# A nanobody against an archaeal FMN-binding protein

The target is a pyridoxamine 5'-phosphate oxidase-related FMN-binding protein from Archaeoglobaceae. The site considered here spans loops, strands and helices, mixing hydrophobic side chains with basic ones and exposed backbone.

Target sequence: MPKLSEILKFFENNCKKDFLVWIASYGKELHLAPVCFVLSREDKLVIAYNFVKKTVENIKKNPKVAVGVAKKVEGGFDGYLVKGRAEIHEKGEFFEEIKEFVEKESGGRRSPKAAIVVYPEKVYSLKPGEGKKRLI

Starting binder, a 119-residue nanobody: EVQLVESGGGLVQPGGSLRLSCAASGRTDDIFIMGWFRQAPGQEREFVALISLDEDDTDYSDSAKGRFTISRDNAKNTVYLQMNSLKPEDTGVYFCAAGYGDRIDGDYWGQGTQVTVSS

Folding the sequences together gives this model.
Amino acid sequence: MPKLSEILKFFENNCKKDFLVWIASYGKELHLAPVCFVLSREDKLVIAYNFVKKTVENIKKNPKVAVGVAKKVEGGFDGYLVKGRAEIHEKGEFFEEIKEFVEKESGGRRSPKAAIVVYPEKVYSLKPGEGKKRLI
Amino acid sequence: EVQLVESGGGLVQPGGSLRLSCAASGRTDDIFIMGWFRQAPGQEREFVALISLDEDDTDYSDSAKGRFTISRDNAKNTVYLQMNSLKPEDTGVYFCAAGYGDRIDGDYWGQGTQVTVSS
Repeated sequence: MPKLSEILKFFENNCKKDFLVWIASYGKELHLAPVCFVLSREDKLVIAYNFVKKTVENIKKNPKVAVGVAKKVEGGFDGYLVKGRAEIHEKGEFFEEIKEFVEKESGGRRSPKAAIVVYPEKVYSLKPGEGKKRLI
Repeated sequence: EVQLVESGGGLVQPGGSLRLSCAASGRTDDIFIMGWFRQAPGQEREFVALISLDEDDTDYSDSAKGRFTISRDNAKNTVYLQMNSLKPEDTGVYFCAAGYGDRIDGDYWGQGTQVTVSS
């Protein structure tokens, strides 16, 4: 069975073409947003907050999130669903790491407003032939 | 297969105002973010203002803050840039950009509209 750290690497993304990572949040209503600056660190996802104000407002009221990724493969899609809790970090090590990443990828023109740090609690595989198997 | 059409550029005196428009057409239902970049001769394109459509979130470059306002009309798939207190250094070609994700550089670009601030 893959380790959590290996699963979370599947979500890593520098906003080049291929796929988006989707984050669901719930405040007054269910909300789904695409994000594409994503790192994995210390068994957590670290997501840039650039333009996802409603998502961040929801997380501040209710930290429960679901984060999904799917990539096209031969015979269907490969992917994972992470359910857990998120924190908004406006400073600290995770913020500095995602900030450096975004600045590098934007040629220094942009900085994120914060990091969305996701602490996984349940992880499901979406690989063909496995169904929606829970891995953690 | 998204087309972006800018309008509203022109010649204006320092201290004047212009309002740029960018209409998106084609396959627009995937667009997450729209906004404006500009390019002076011999320079790289630089960020001016961006707005996320479903998140209604905005950001501005340091040079735009306090003078420029980005806004949107969802029914028309159009974004606007209200530019006030224009300065000669605002001169350049203003490009509309659109993107699918939470990214800074757009996946689609318009052809640009010239803004010239001169006496």

All structures and outcomes are computed rather than measured, each effect coming from a comparison of predicted interfaces. Every variant is made from, and compared with, the incumbent, meaning the best design so far. Substitutions are always in the binder, and numbering runs sequentially along each chain, not by an antibody scheme.

## 1. Val32 and Glu33

Introduce valine in place of Phe32 and glutamate in place of Ile33, and the result is a steep decline in predicted binding. Both original CDR1 residues rest against target Phe51, and Phe32 also meets target Pro34. The variant cannot be placed reliably. Shrinking one hydrophobic side chain and charging its neighbour probably spoils this patch, though their effects cannot be separated.

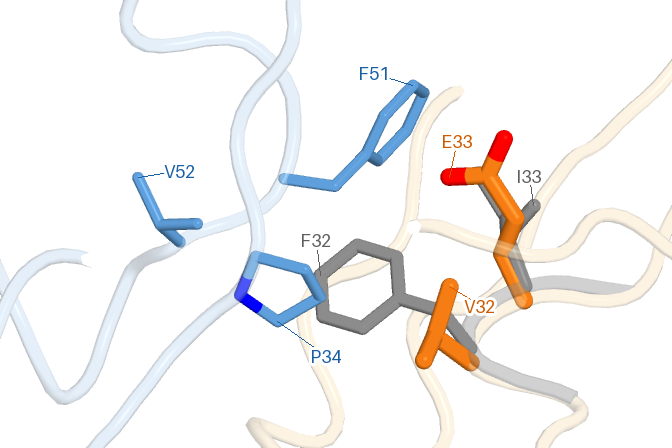
Val32 and Glu33 overlaid on the incumbent's pose, with old side chains gray, new ones orange, and target Pro34, Phe51 and Val52 blue. In every panel, a dashed line is a polar contact in that particular model; only those that persist from model to model count as bonds in the text.

## 2. Arg55 and Ser105

Arginine in place of Glu55, with serine in place of Asp105, severely compromises predicted affinity. Glu55 hydrogen-bonds to target His31, Thr55 and the backbone from Lys53 to Thr55, whereas Asp105 has no stable partner. No dependable pose emerges. The likelier culprit is arginine, which brings positive charge toward the target's lysines.

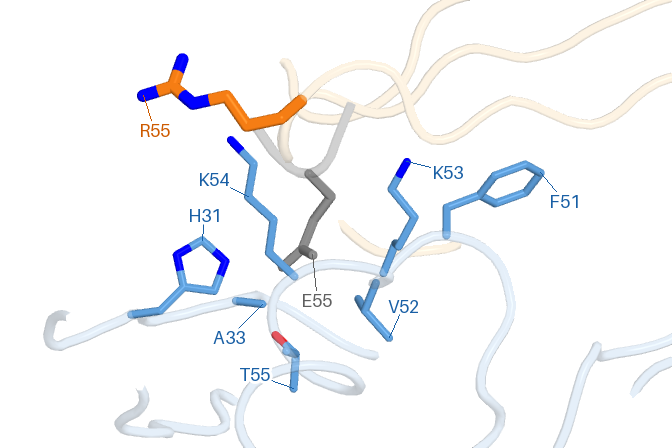
Arg55 overlaid on the incumbent's pose, near target His31, Lys53, Lys54 and Thr55.

## 3. Tyr102

With tyrosine in place of Asp102, computed affinity stands far below the incumbent's. This CDR3 aspartate nestles against target Asn50 and Phe51 and hydrogen-bonds to their backbone. A bulky, rigid ring may not fit there, although the variant's pose is too uncertain to tell.

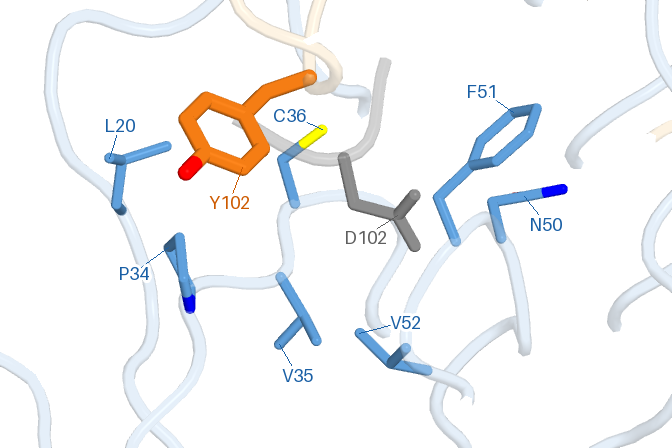
Tyrosine in place of Asp102, with target Pro34, Asn50 and Phe51.

## 4. Ala57 and His102

Introduce alanine in place of Asp57 and histidine in place of Asp102, and modelled binding falls sharply. Asp57 hydrogen-bonds to target Tyr49 and the backbone of Val52 and Lys53, and forms a salt bridge with target Lys113. Alanine lacks the carboxylate for this work, while histidine again puts a ring at 102. Either could explain why no convincing pose is found.

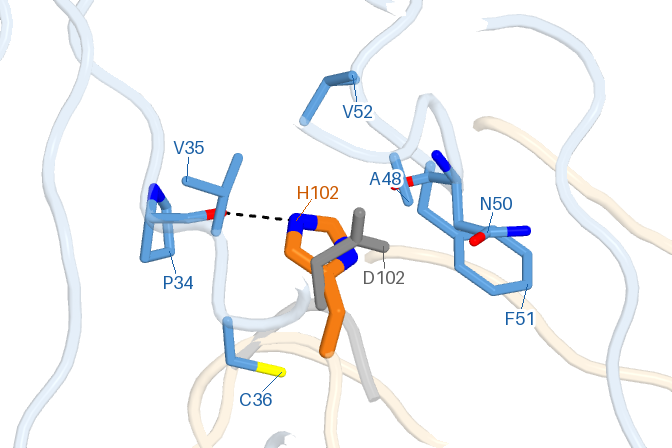
Histidine in place of Asp102, with target Pro34, Asn50 and Phe51.

## 5. Ile54 and Asp55

Isoleucine in place of Asp54, with aspartate in place of Glu55, weakens predicted affinity. Binder position 54 trades a backbone hydrogen bond to target Lys54 for contact with target Pro34. Asp55 still bonds to the backbone of target Lys53 and Lys54 but no longer reaches His31 or Thr55. The thinner polar network may explain the decline, which cannot be assigned to either substitution alone.

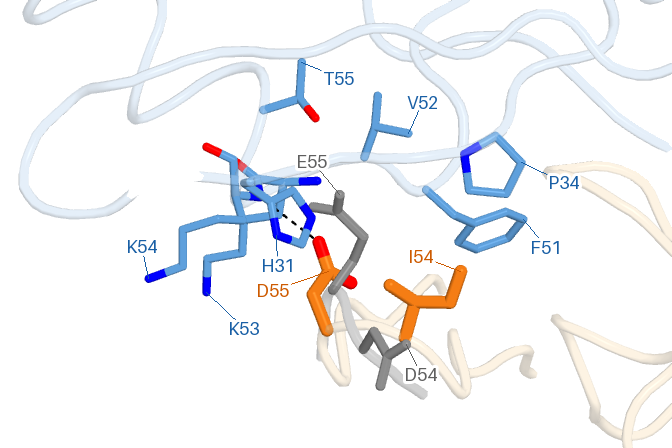
Ile54 and Asp55, with target His31, Pro34, Lys53 and Lys54.

## 6. Lys102

With lysine in place of Asp102, expected affinity stands about level with that of the incumbent, which stays. Lysine keeps a hydrogen bond to the backbone of target Phe51 and leans on Pro34, while binder Ile104 gains contact with that phenylalanine. Negative charge therefore seems dispensable at 102, where a flexible chain may fit as a ring cannot.

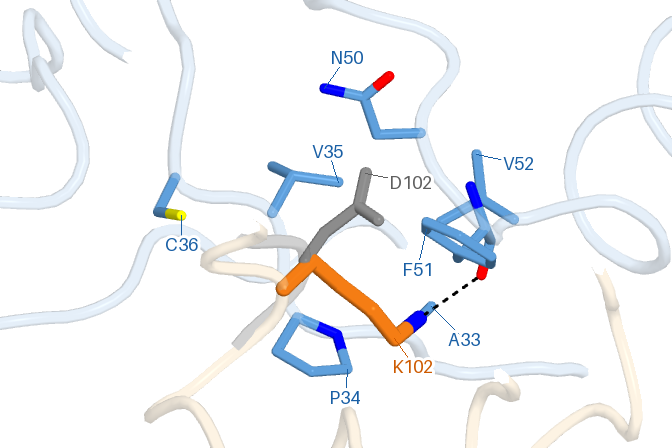
Lysine in place of Asp102, with target Pro34, Asn50 and Phe51.

## 7. Ser102

Introduce serine in place of Asp102, and predicted binding declines. Serine bonds to the backbone of target Pro34 but lets go of Asn50 and Phe51. Binder Asp59 also loses its salt bridge to target Arg110, and binder Arg103 its hydrogen bond to target Cys15. Serine is plausibly too short for the loop that aspartate and lysine both reach.

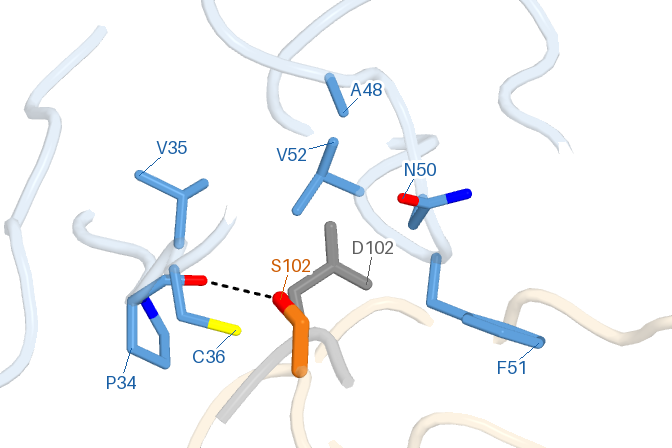
Serine in place of Asp102, with target Pro34, Asn50 and Phe51.

## 8. Pro55

Proline in place of Glu55 compromises computed affinity. Glutamate's hydrogen bonds vanish, and proline makes no lasting contact. New salt bridges, from binder Asp54 to target Lys54 and binder Asp59 to target Lys113, apparently cannot replace a carboxylate held against the target's backbone.

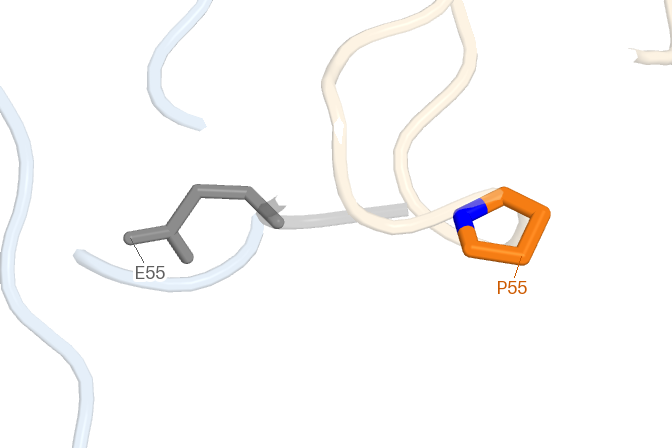
Proline in place of Glu55, with the incumbent overlaid on the variant's pose.

## 9. Trp104

With tryptophan in place of Ile104, predicted affinity stands above the incumbent's. Isoleucine touches only target Arg110, whereas the indole also reaches target Phe37, Glu105 and Ser106. The gain probably comes from covering previously unused surface. This variant becomes the incumbent.

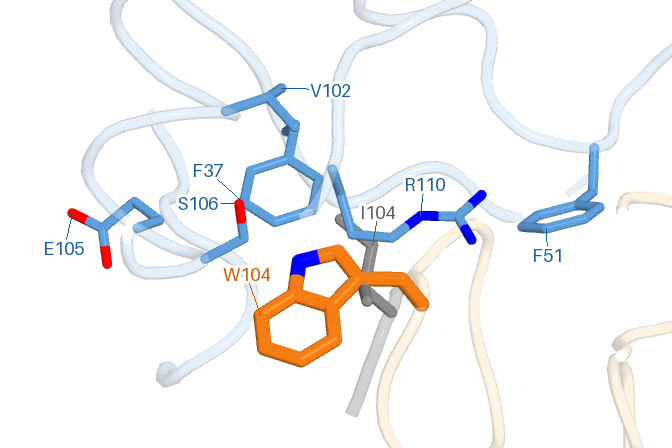
Tryptophan in place of Ile104, with target Phe37, Glu105, Ser106 and Arg110.

## 10. Tyr32 and Thr56

Introduce tyrosine in place of Phe32 and threonine in place of Asp56, and modelled binding hardly shifts. Tyrosine lies against target Pro34 and Val52 and bonds to the backbone of Phe51, while Thr56 preserves a backbone hydrogen bond to target Lys53. Losses elsewhere, including binder Asp59's salt bridge, may offset the new contacts. Neither substitution is kept.

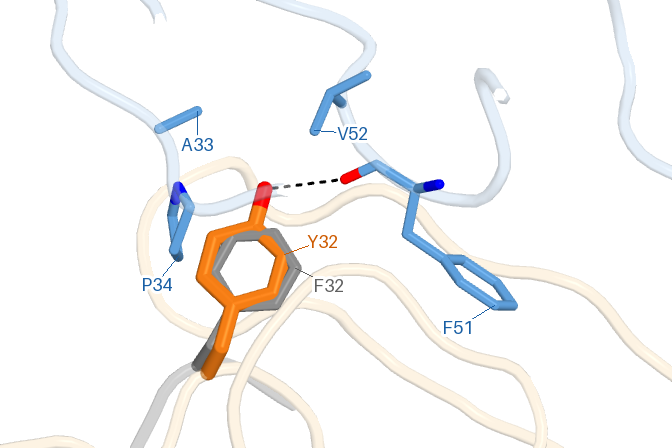
Tyrosine in place of Phe32, with target Pro34, Phe51 and Val52.

## 11. Thr33 and Asp55

Threonine in place of Ile33, with aspartate in place of Glu55, leaves predicted affinity essentially unchanged. Threonine, like isoleucine, touches target Phe51. Asp55 holds the backbone of target Lys53 and Lys54 but releases His31, which binder Asp54 takes up. The pair could be individually neutral or mutually cancelling, and the incumbent stays.

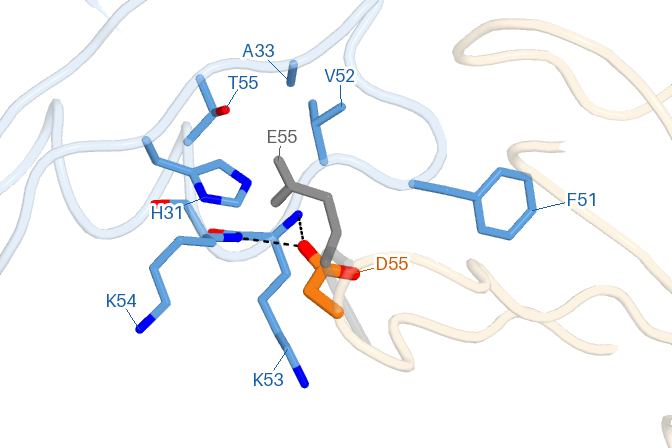
Aspartate in place of Glu55, with target His31, Lys53 and Lys54.

## 12. Asp55

With only aspartate in place of Glu55, computed affinity rises above the incumbent's, and the substitution is carried forward. The shorter side chain again holds the backbone of target Lys53 and Lys54. Binder Asp54 bonds to target His31, Phe32 gains target Val52, and Trp104 bonds to target Asn50, although binder Ser52 loses target Phe51.

The benefit seems to lie in this rearrangement of neighbours. By comparison, Thr33 appears to cancel it in variant 11, and Ile54, whose side chain cannot hydrogen-bond to target His31, may prevent it in variant 5.

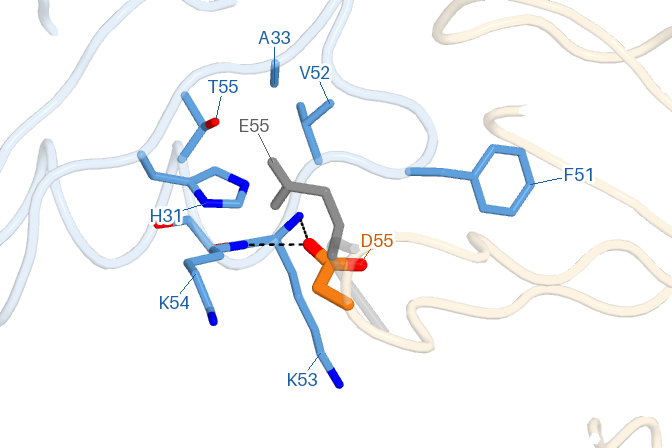
Aspartate in place of Glu55, with target His31, Val52, Lys53 and Lys54.

## 13. Phe29

Introduce phenylalanine in place of Asp29, and expected binding weakens. Neither residue makes steady contact with the target, so local contacts do not explain the result. Binder Trp104 loses its hold on target Asn50 and Phe51, which suggests an indirect effect.

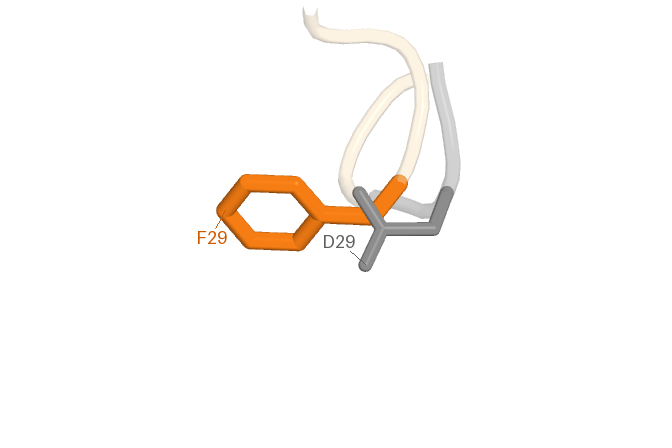
Phenylalanine in place of Asp29, with no target residue near enough to draw.

## 14. Asn56 and Lys100

Asparagine in place of Asp56, with lysine in place of Tyr100, spares predicted affinity. Position 56 gives up a faint contact with target Lys53, and position 100 only grazes target Leu20 before and after. Both appear peripheral, and neither substitution is adopted.

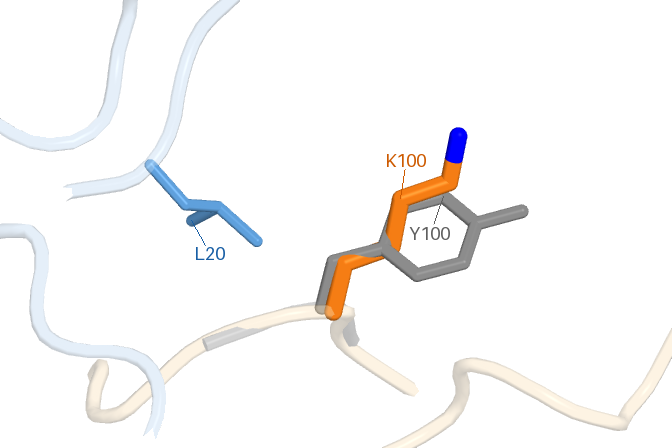
Lysine in place of Tyr100, with target Leu20.

## 15. Ile59

With isoleucine in place of Asp59, modelled affinity stands far below the incumbent's. Asp59 sits against target Phe51 and Lys113, and in several other designs pairs with target Arg110. The variant has no trustworthy pose, but a branched hydrocarbon probably suits these basic surroundings poorly.

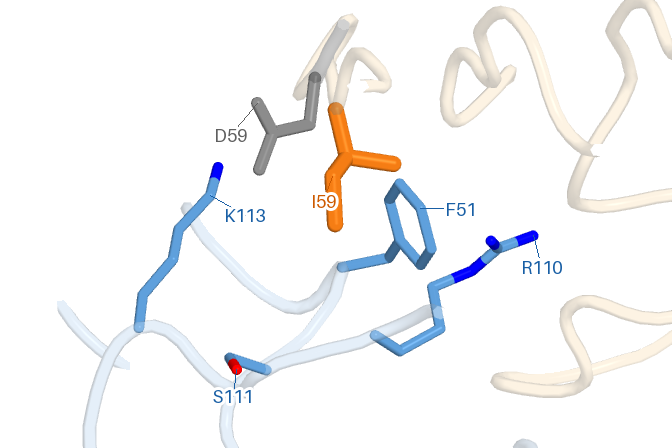
Isoleucine in place of Asp59, with target Phe51, Arg110 and Lys113.

## 16. Thr100 and Pro104

Introduce threonine in place of Tyr100 and proline in place of Trp104, and predicted binding improves, so both are kept. In the incumbent, tryptophan contacts target Asn50, Phe51 and Arg110. Proline settles among target Phe37, Asn50, Val102 and Arg110, and its backbone hydrogen-bonds to that arginine, which also regains its salt bridge with binder Asp59. Thr100 merely brushes target Cys36 instead of Leu20. The contacts change most around proline, but no variant isolates its contribution.

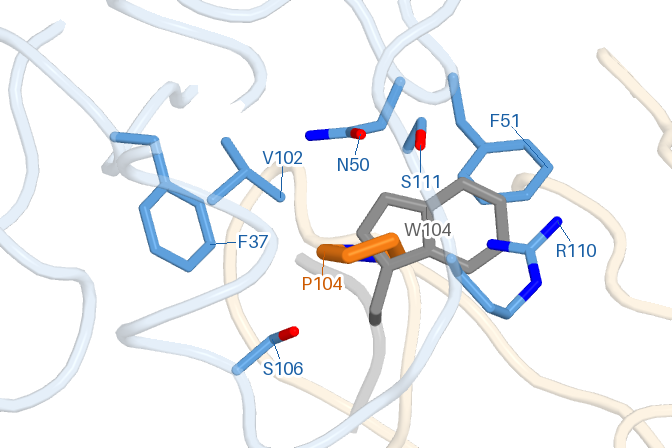
Proline in place of Trp104, with target Phe37, Asn50, Val102 and Arg110.

## What the target wants

The best design is variant 16, which differs from the start by Asp55, Thr100 and Pro104. It is predicted to bind far better than the starting nanobody, and its interface is modelled with confidence.

Final sequence: EVQLVESGGGLVQPGGSLRLSCAASGRTDDIFIMGWFRQAPGQEREFVALISLDDDDTDYSDSAKGRFTISRDNAKNTVYLQMNSLKPEDTGVYFCAAGTGDRPDGDYWGQGTQVTVSS

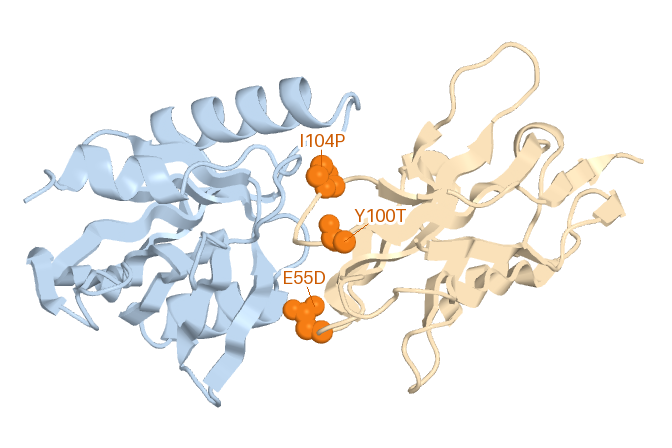
The final complex, with the target pale blue, the binder pale orange, and side chains that differ from the start as orange spheres.

The predictions favor hydrophobic cover for target Phe51, supplied by binder Phe32, Ile33 and Leu50. Beside it they favor short acidic side chains in CDR2: Asp54 for target His31, Asp55 and Asp57 for the target backbone from Val52 to Lys54, and Asp57 and Asp59 for target Lys113 and Arg110.

In CDR3, they favor a residue at 102 that reaches the backbone of target Phe51, as aspartate and lysine do. Position 104 does best when it fills the surface between target Phe37 and Arg110, with tryptophan or, better still when paired with Thr100, proline. Binder positions 56 and 100 appear tolerant.

The predictions argue against rings or serine at 102, proline at 55, isoleucine at 59 and phenylalanine at 29. On the weaker evidence of paired substitutions, Val32, Glu33, Thr33, Ile54, Arg55 and Ala57 are also best avoided in the binder.